User: The target is toxin CcdB from Reyranella: MQLEVFANPLPRARRAFPYVVVLQSDISVQGSERIITFLAARSQVASVVGRLTPIVEFAGKEFVVLMPWMTSVPVSELRTPVADLRGFRDRIVDAIDWLFLDI

The starting design is a 63-residue minibinder: PLPDERDLKRFRRPGQPESPVIRVMEKEDGTTVLEINGNRVILPMAADVVVEAFAYFDEVPPQ

Where does it sit?

Reply: Every structure and binding outcome here is a computational prediction, not a measurement. The binder's sheet covers target Trp69, and its fourth strand pairs with target Ala46. Its helix lies against target Arg12, Ala13, Arg15 and Phe17. This design is our first reference, the best so far, on which changes are made and judged.

User: Binder Ile36, in the third strand, rests on target Pro68 and Trp69. What does Ile36→Phe do?

Reply: The variant is predicted to bind more weakly, with no reliable placement. The ring may be too bulky here.

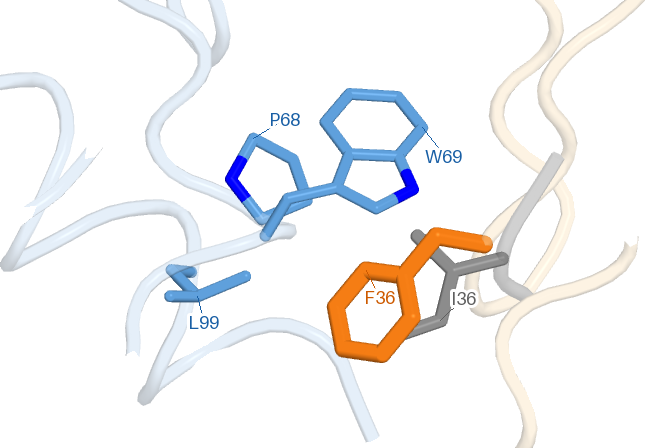
Ile36→Phe overlaid on the reference pose, with the old side chain gray, the new orange, and target Pro68, Trp69 and Leu99 blue. Here and below, any dashes link polar atoms that lie close in one sampled model; only those that persist from model to model count as bonds in the text.

User: And Ile22→Asn, where the second strand touches target Trp69?

Reply: It is predicted to bind much more weakly, and its position is uncertain. A polar amide probably covers the tryptophan poorly.

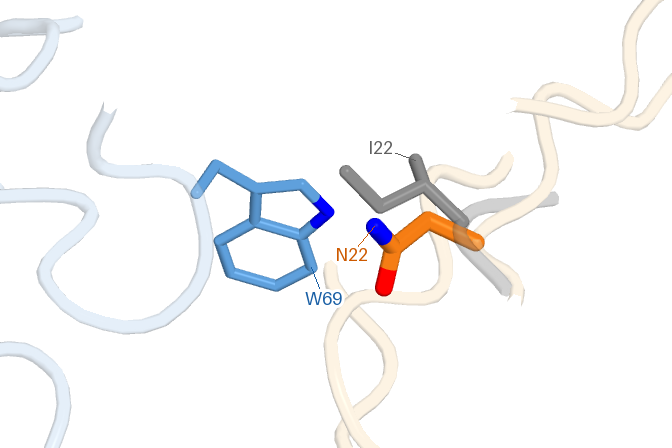
Ile22→Asn overlaid beside target Trp69.

User: Binder Ile42 pairs with target Ala46, Ala53 meets target Phe17 and Phe38, and Phe54 meets target Trp69. What about Ile42→Pro/Ala53→Trp/Phe54→Leu?

Reply: Much weaker binding is predicted, without a dependable pose. Proline lacks the backbone NH used in strand pairing, and tryptophan may crowd the helix face, but neither effect is isolated.

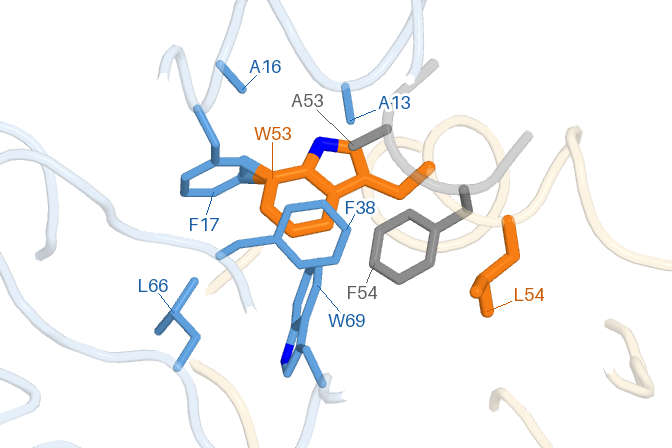
Ala53→Trp/Phe54→Leu near target Phe17, Phe38 and Trp69.

User: Next is Asn39→Asp/Met45→Leu/Tyr56→Phe. Asparagine grazes target Leu52 and Trp69, methionine touches target Ala16, and tyrosine lies on target Leu10, Val73 and Pro74.

Reply: This design is predicted to bind more weakly. No trustworthy complex emerges to explain why.

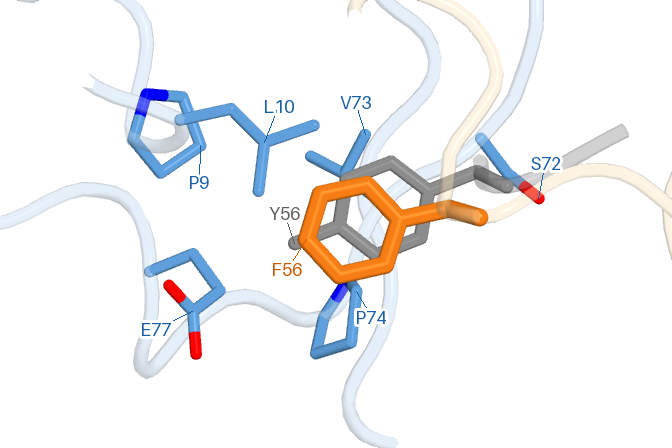
Tyr56→Phe near target Leu10, Val73 and Pro74.

User: How does Leu34→Lys fare, at a third-strand contact with target Trp69?

Reply: Predicted binding is far weaker, and the pose is unresolved. Burying a charge in this nonpolar patch is probably costly.

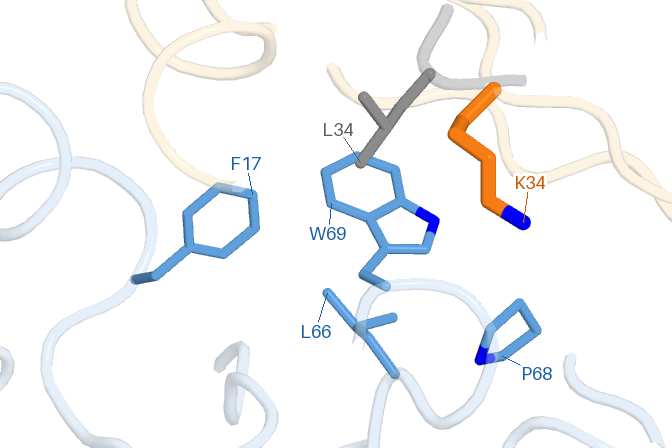
Leu34→Lys near target Phe17, Leu66 and Trp69.

User: Binder Leu43, in the fourth strand, leans on target Phe17. What of Leu43→Gln?

Reply: It is predicted to bind much more weakly, with no convincing placement. The aromatic ring likely needs a hydrophobic partner.

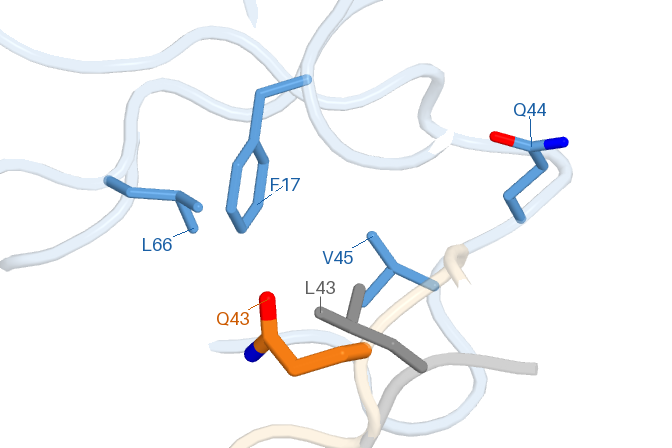
Leu43→Gln overlaid near target Phe17, Val45 and Leu66.

User: What about Ile42→Thr? Isoleucine touches target Ala46 and Ser47, sharing a backbone hydrogen bond with the former.

Reply: This variant is predicted to bind more tightly and becomes the reference. Thr42 keeps the pairing and adds a backbone hydrogen bond to target Ser47, although binder Val50 leaves target Phe17 and binder Glu52 loses its salt bridge to target Arg12. Threonine plausibly retains a strand-friendly branched shape while better suiting a polar edge.

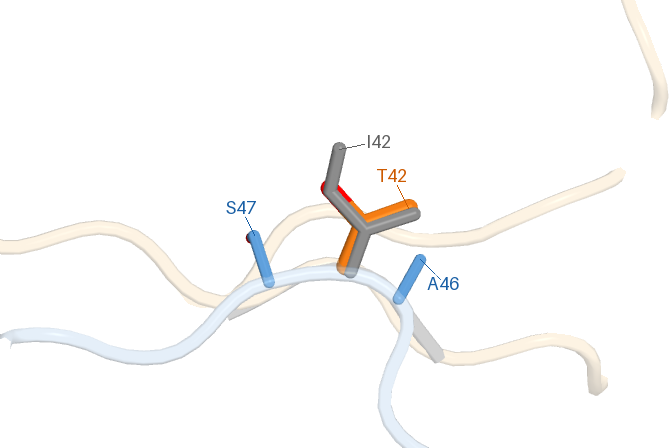
Ile42→Thr beside target Ala46 and Ser47.

User: Binder Leu34 and Phe54 contact target Trp69, and Ala55 contacts target Leu10. What follows from Leu34→Gly/Phe54→Leu/Ala55→Phe?

Reply: Against the new reference, it is predicted to bind far more weakly. Its pose is uncertain; glycine may uncover the tryptophan and loosen the sheet, though all three changes could contribute.

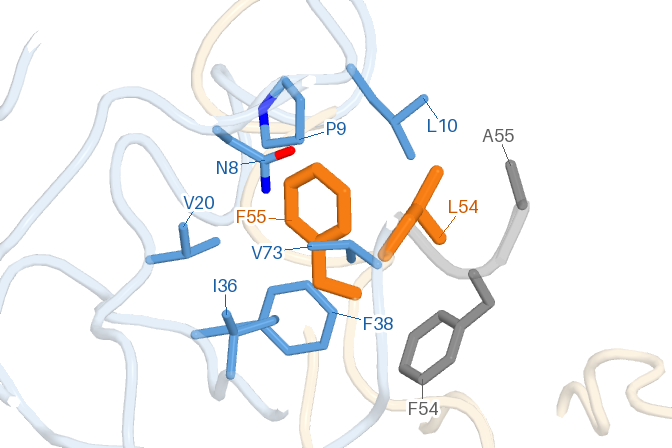
Phe54→Leu/Ala55→Phe overlaid near target Leu10, Phe38 and Val73.

User: And Ile36→Leu/Asn39→Lys/Thr42→Ser? Isoleucine meets target Pro68 and Trp69, asparagine now touches target Val49, and threonine bonds to target Ala46 and Ser47.

Reply: The prediction is much weaker binding, with no settled arrangement. Losing two beta-branched residues, which favor strands, might destabilize the sheet.

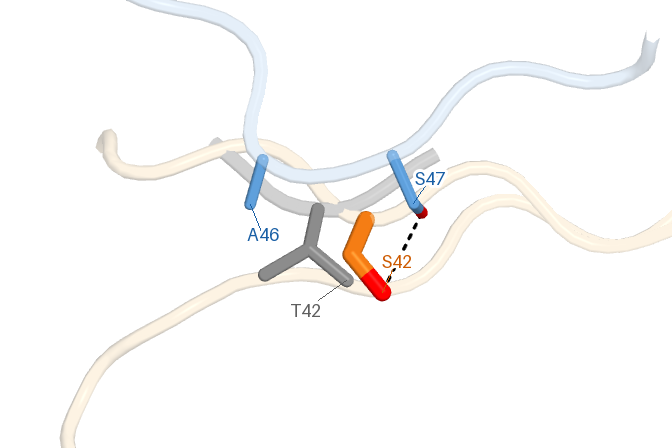
Thr42→Ser beside target Ala46 and Ser47.

User: Binder Glu35, in the third strand, only brushes target Trp69. Does Glu35→Phe matter?

Reply: The design is predicted to bind much more weakly. Phenylalanine also just brushes that ring. Contacts appear elsewhere with target Phe17 and Pro68, while binder Asn39 leaves target Val49 and binder Thr42 loses its bond to target Ser47. Disturbed strand pairing is possible, but the local contact explains little.

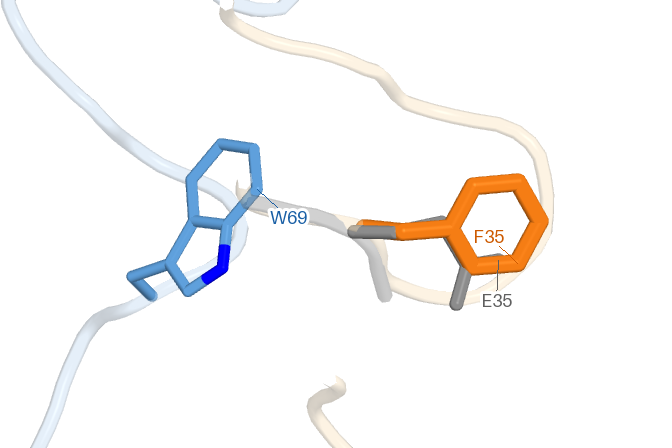
Glu35→Phe beside target Trp69.

User: Binder Val41 sits on target Leu66 and Trp69, binder Val49 on target Arg15, and binder Phe54 on target Trp69. What about Val41→Asp/Val49→Gln/Phe54→Val?

Reply: Far weaker binding is expected, and no reliable pose forms. Aspartate in the hydrophobic center is a likely contributor, though not tested alone.

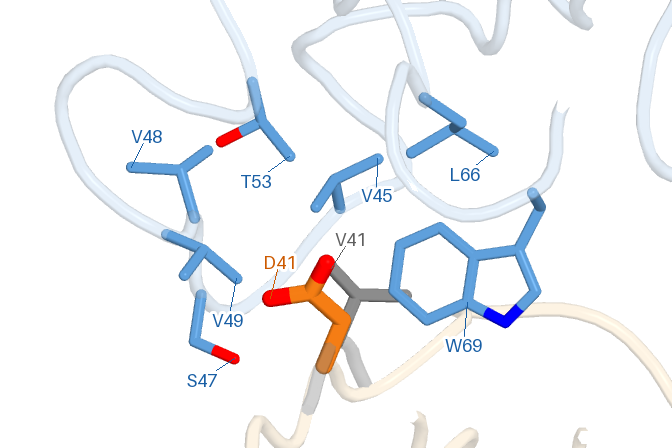
Val41→Asp overlaid near target Val45, Leu66 and Trp69.

User: The next step is Ile36→Thr/Pro44→Asp/Tyr56→Glu. Isoleucine contacts target Pro68 and Trp69; in the loops, proline meets target Gln44 and tyrosine covers target Pro9, Leu10, Val73 and Pro74.

Reply: The result is predicted to bind much more tightly and becomes the reference. Thr36 hydrogen-bonds to target Trp69, while binder Asp44 and Arg40 gain backbone bonds with target Gln44 and Val49, respectively. Glu56 merely grazes target Leu10, which binder Ala55 no longer touches. Longer strand pairing and the bond to tryptophan may outweigh the lost packing, but no single change can take the credit.

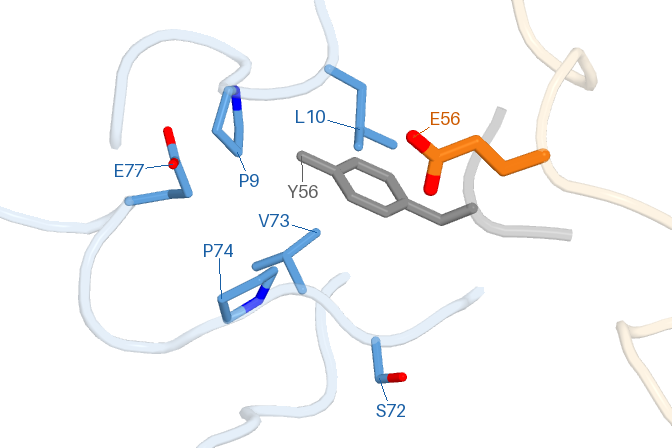
Tyr56→Glu near target Pro9, Leu10, Val73 and Pro74.

User: What about Glu35→Tyr/Arg40→Lys/Phe57→Ala? Glutamate skims target Trp69, arginine pairs with target Val49, and phenylalanine touches target Thr71.

Reply: It is predicted to bind far more weakly than the new reference. Those contacts persist, but the binder shifts, losing the hydrogen bonds from its Arg13 to target Pro68 and its Thr36 to target Trp69. That displacement may be the cost.

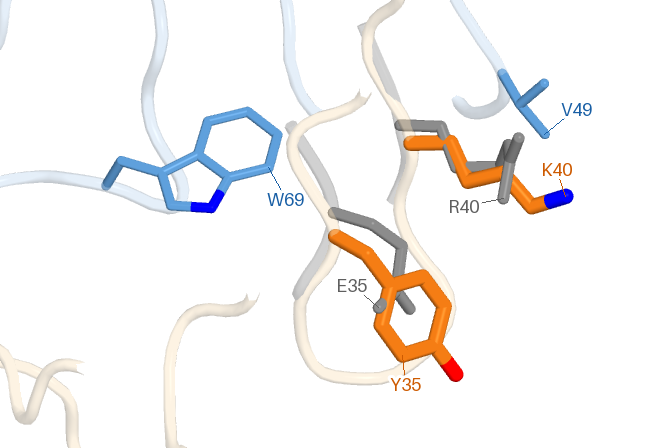
Glu35→Tyr/Arg40→Lys near target Val49 and Trp69.

User: Binder Leu34 touches target Trp69. In the helix, Glu52 again forms a salt bridge with target Arg12, and Ala53 faces target Ala13 and Phe17. What does Leu34→Val/Glu52→Tyr/Ala53→Tyr do?

Reply: Modelled binding is much weaker, with no credible placement. Removing the charge and crowding alanine's small space could both hurt.

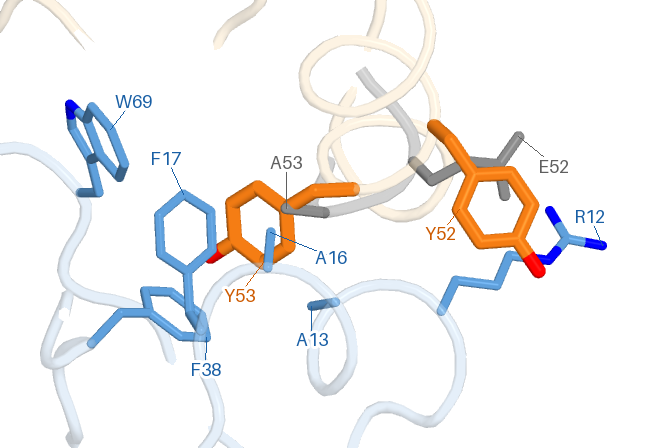
Glu52→Tyr/Ala53→Tyr near target Arg12, Ala13 and Phe17.

User: And Ile22→Tyr/Glu35→Gln/Gly38→Ala? Isoleucine rests on target Trp69, glutamate skims it, and glycine grazes target Val49.

Reply: This combination is predicted to bind much more weakly. Tyr22 touches target Trp69 and bonds to target Pro68's backbone, and binder Asn39 gains hydrogen bonds too. However, binder Thr36 loses target Trp69, and binder Arg13 loses its bond to target Met70. The new contacts may displace more valuable ones.

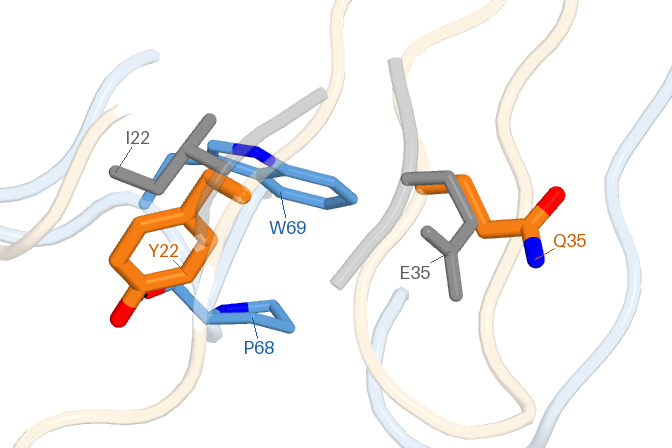
Ile22→Tyr/Glu35→Gln beside target Pro68 and Trp69.

User: Binder Arg13 bonds to the backbone of target Pro68 and Met70, Asn39 touches target Leu52, and binder Val49 meets target Arg15 and Ala16. What of Arg13→Gln/Asn39→Leu/Val49→Met?

Reply: It is predicted to bind more weakly. Leucine and methionine keep their predecessors' partners, but glutamine retains only the bond to target Met70, suggesting that arginine's reach matters.

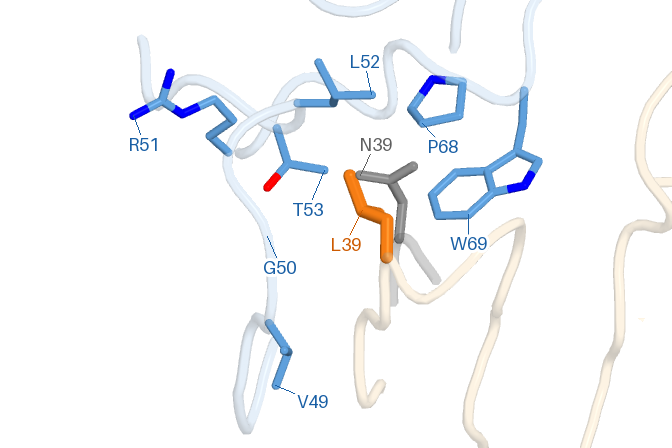
Asn39→Leu near target Val49, Leu52 and Trp69.

User: How about Arg13→Asp/Asp44→Leu/Glu52→Lys? Arginine holds target Pro68 and Met70, aspartate pairs with target Gln44, and glutamate bridges to target Arg12.

Reply: Binding is predicted to be far weaker. Leu44 keeps the backbone pairing, but Asp13 loses the hydrogen bonds and Lys52 the salt bridge. The two charge reversals are the likelier causes.

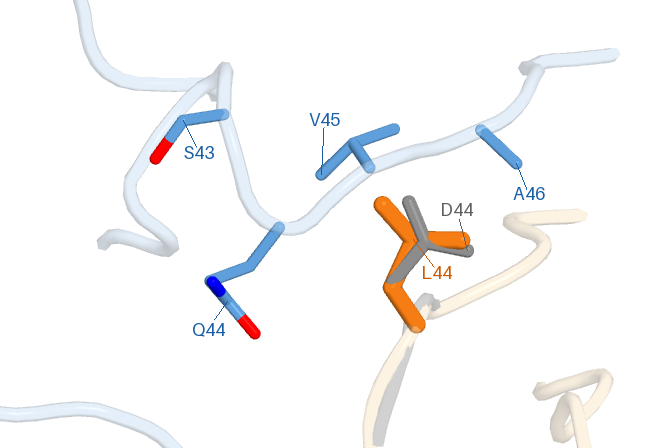
Asp44→Leu beside target Gln44 and Ala46.

User: And Arg40→Ser/Phe54→Leu/Phe57→Val? The old residues lie against target Val49, Trp69 and Thr71, respectively.

Reply: This variant is predicted to bind much more weakly. Ser40 keeps its backbone bond but loses its packing, Leu54 makes no lasting contact, and Val57 touches target Phe38 and Thr71. Thinner packing probably outweighs binder Glu56's new contacts with target Leu10 and Arg12.

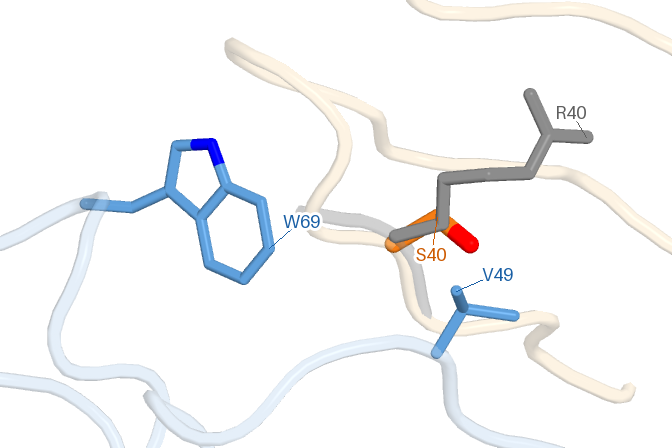
Arg40→Ser near target Val49 and Trp69.

User: Which design is best overall?

Reply: The one carrying Ile36→Thr/Ile42→Thr/Pro44→Asp/Tyr56→Glu, which has a confidently modelled interface and is predicted to bind much more tightly than the start: PLPDERDLKRFRRPGQPESPVIRVMEKEDGTTVLETNGNRVTLDMAADVVVEAFAEFDEVPPQ

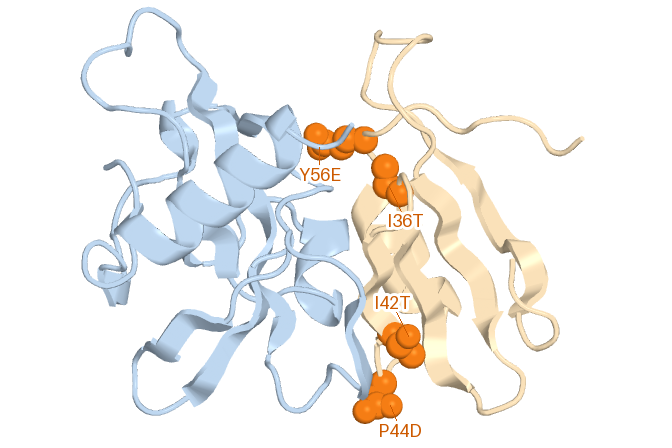
The final complex, with the target pale blue, the binder pale orange, and side chains that differ from the start as orange spheres.

User: What does this target want from a binder?

Reply: The predictions favor hydrophobic binder residues Ile22, Leu34, Val41 and Phe54 around target Trp69, with small, polar Thr36 hydrogen-bonding to it. Target Phe17 suits the binder's nonpolar Leu43 and compact Ala53.

They also favor backbone pairing from binder positions 40, 42 and 44 to the target stretch from Gln44 to Val49, with threonine at 42. Binder Arg13 supplies a long hydrogen-bond donor, and Glu52 a negative charge facing target Arg12.

They disfavor charges or amides at the hydrophobic positions, phenylalanine at binder 35 or 36 and, judging only from combined changes, proline at 42, large rings at 53, smaller residues at 54 and reversed charges at 13 and 52.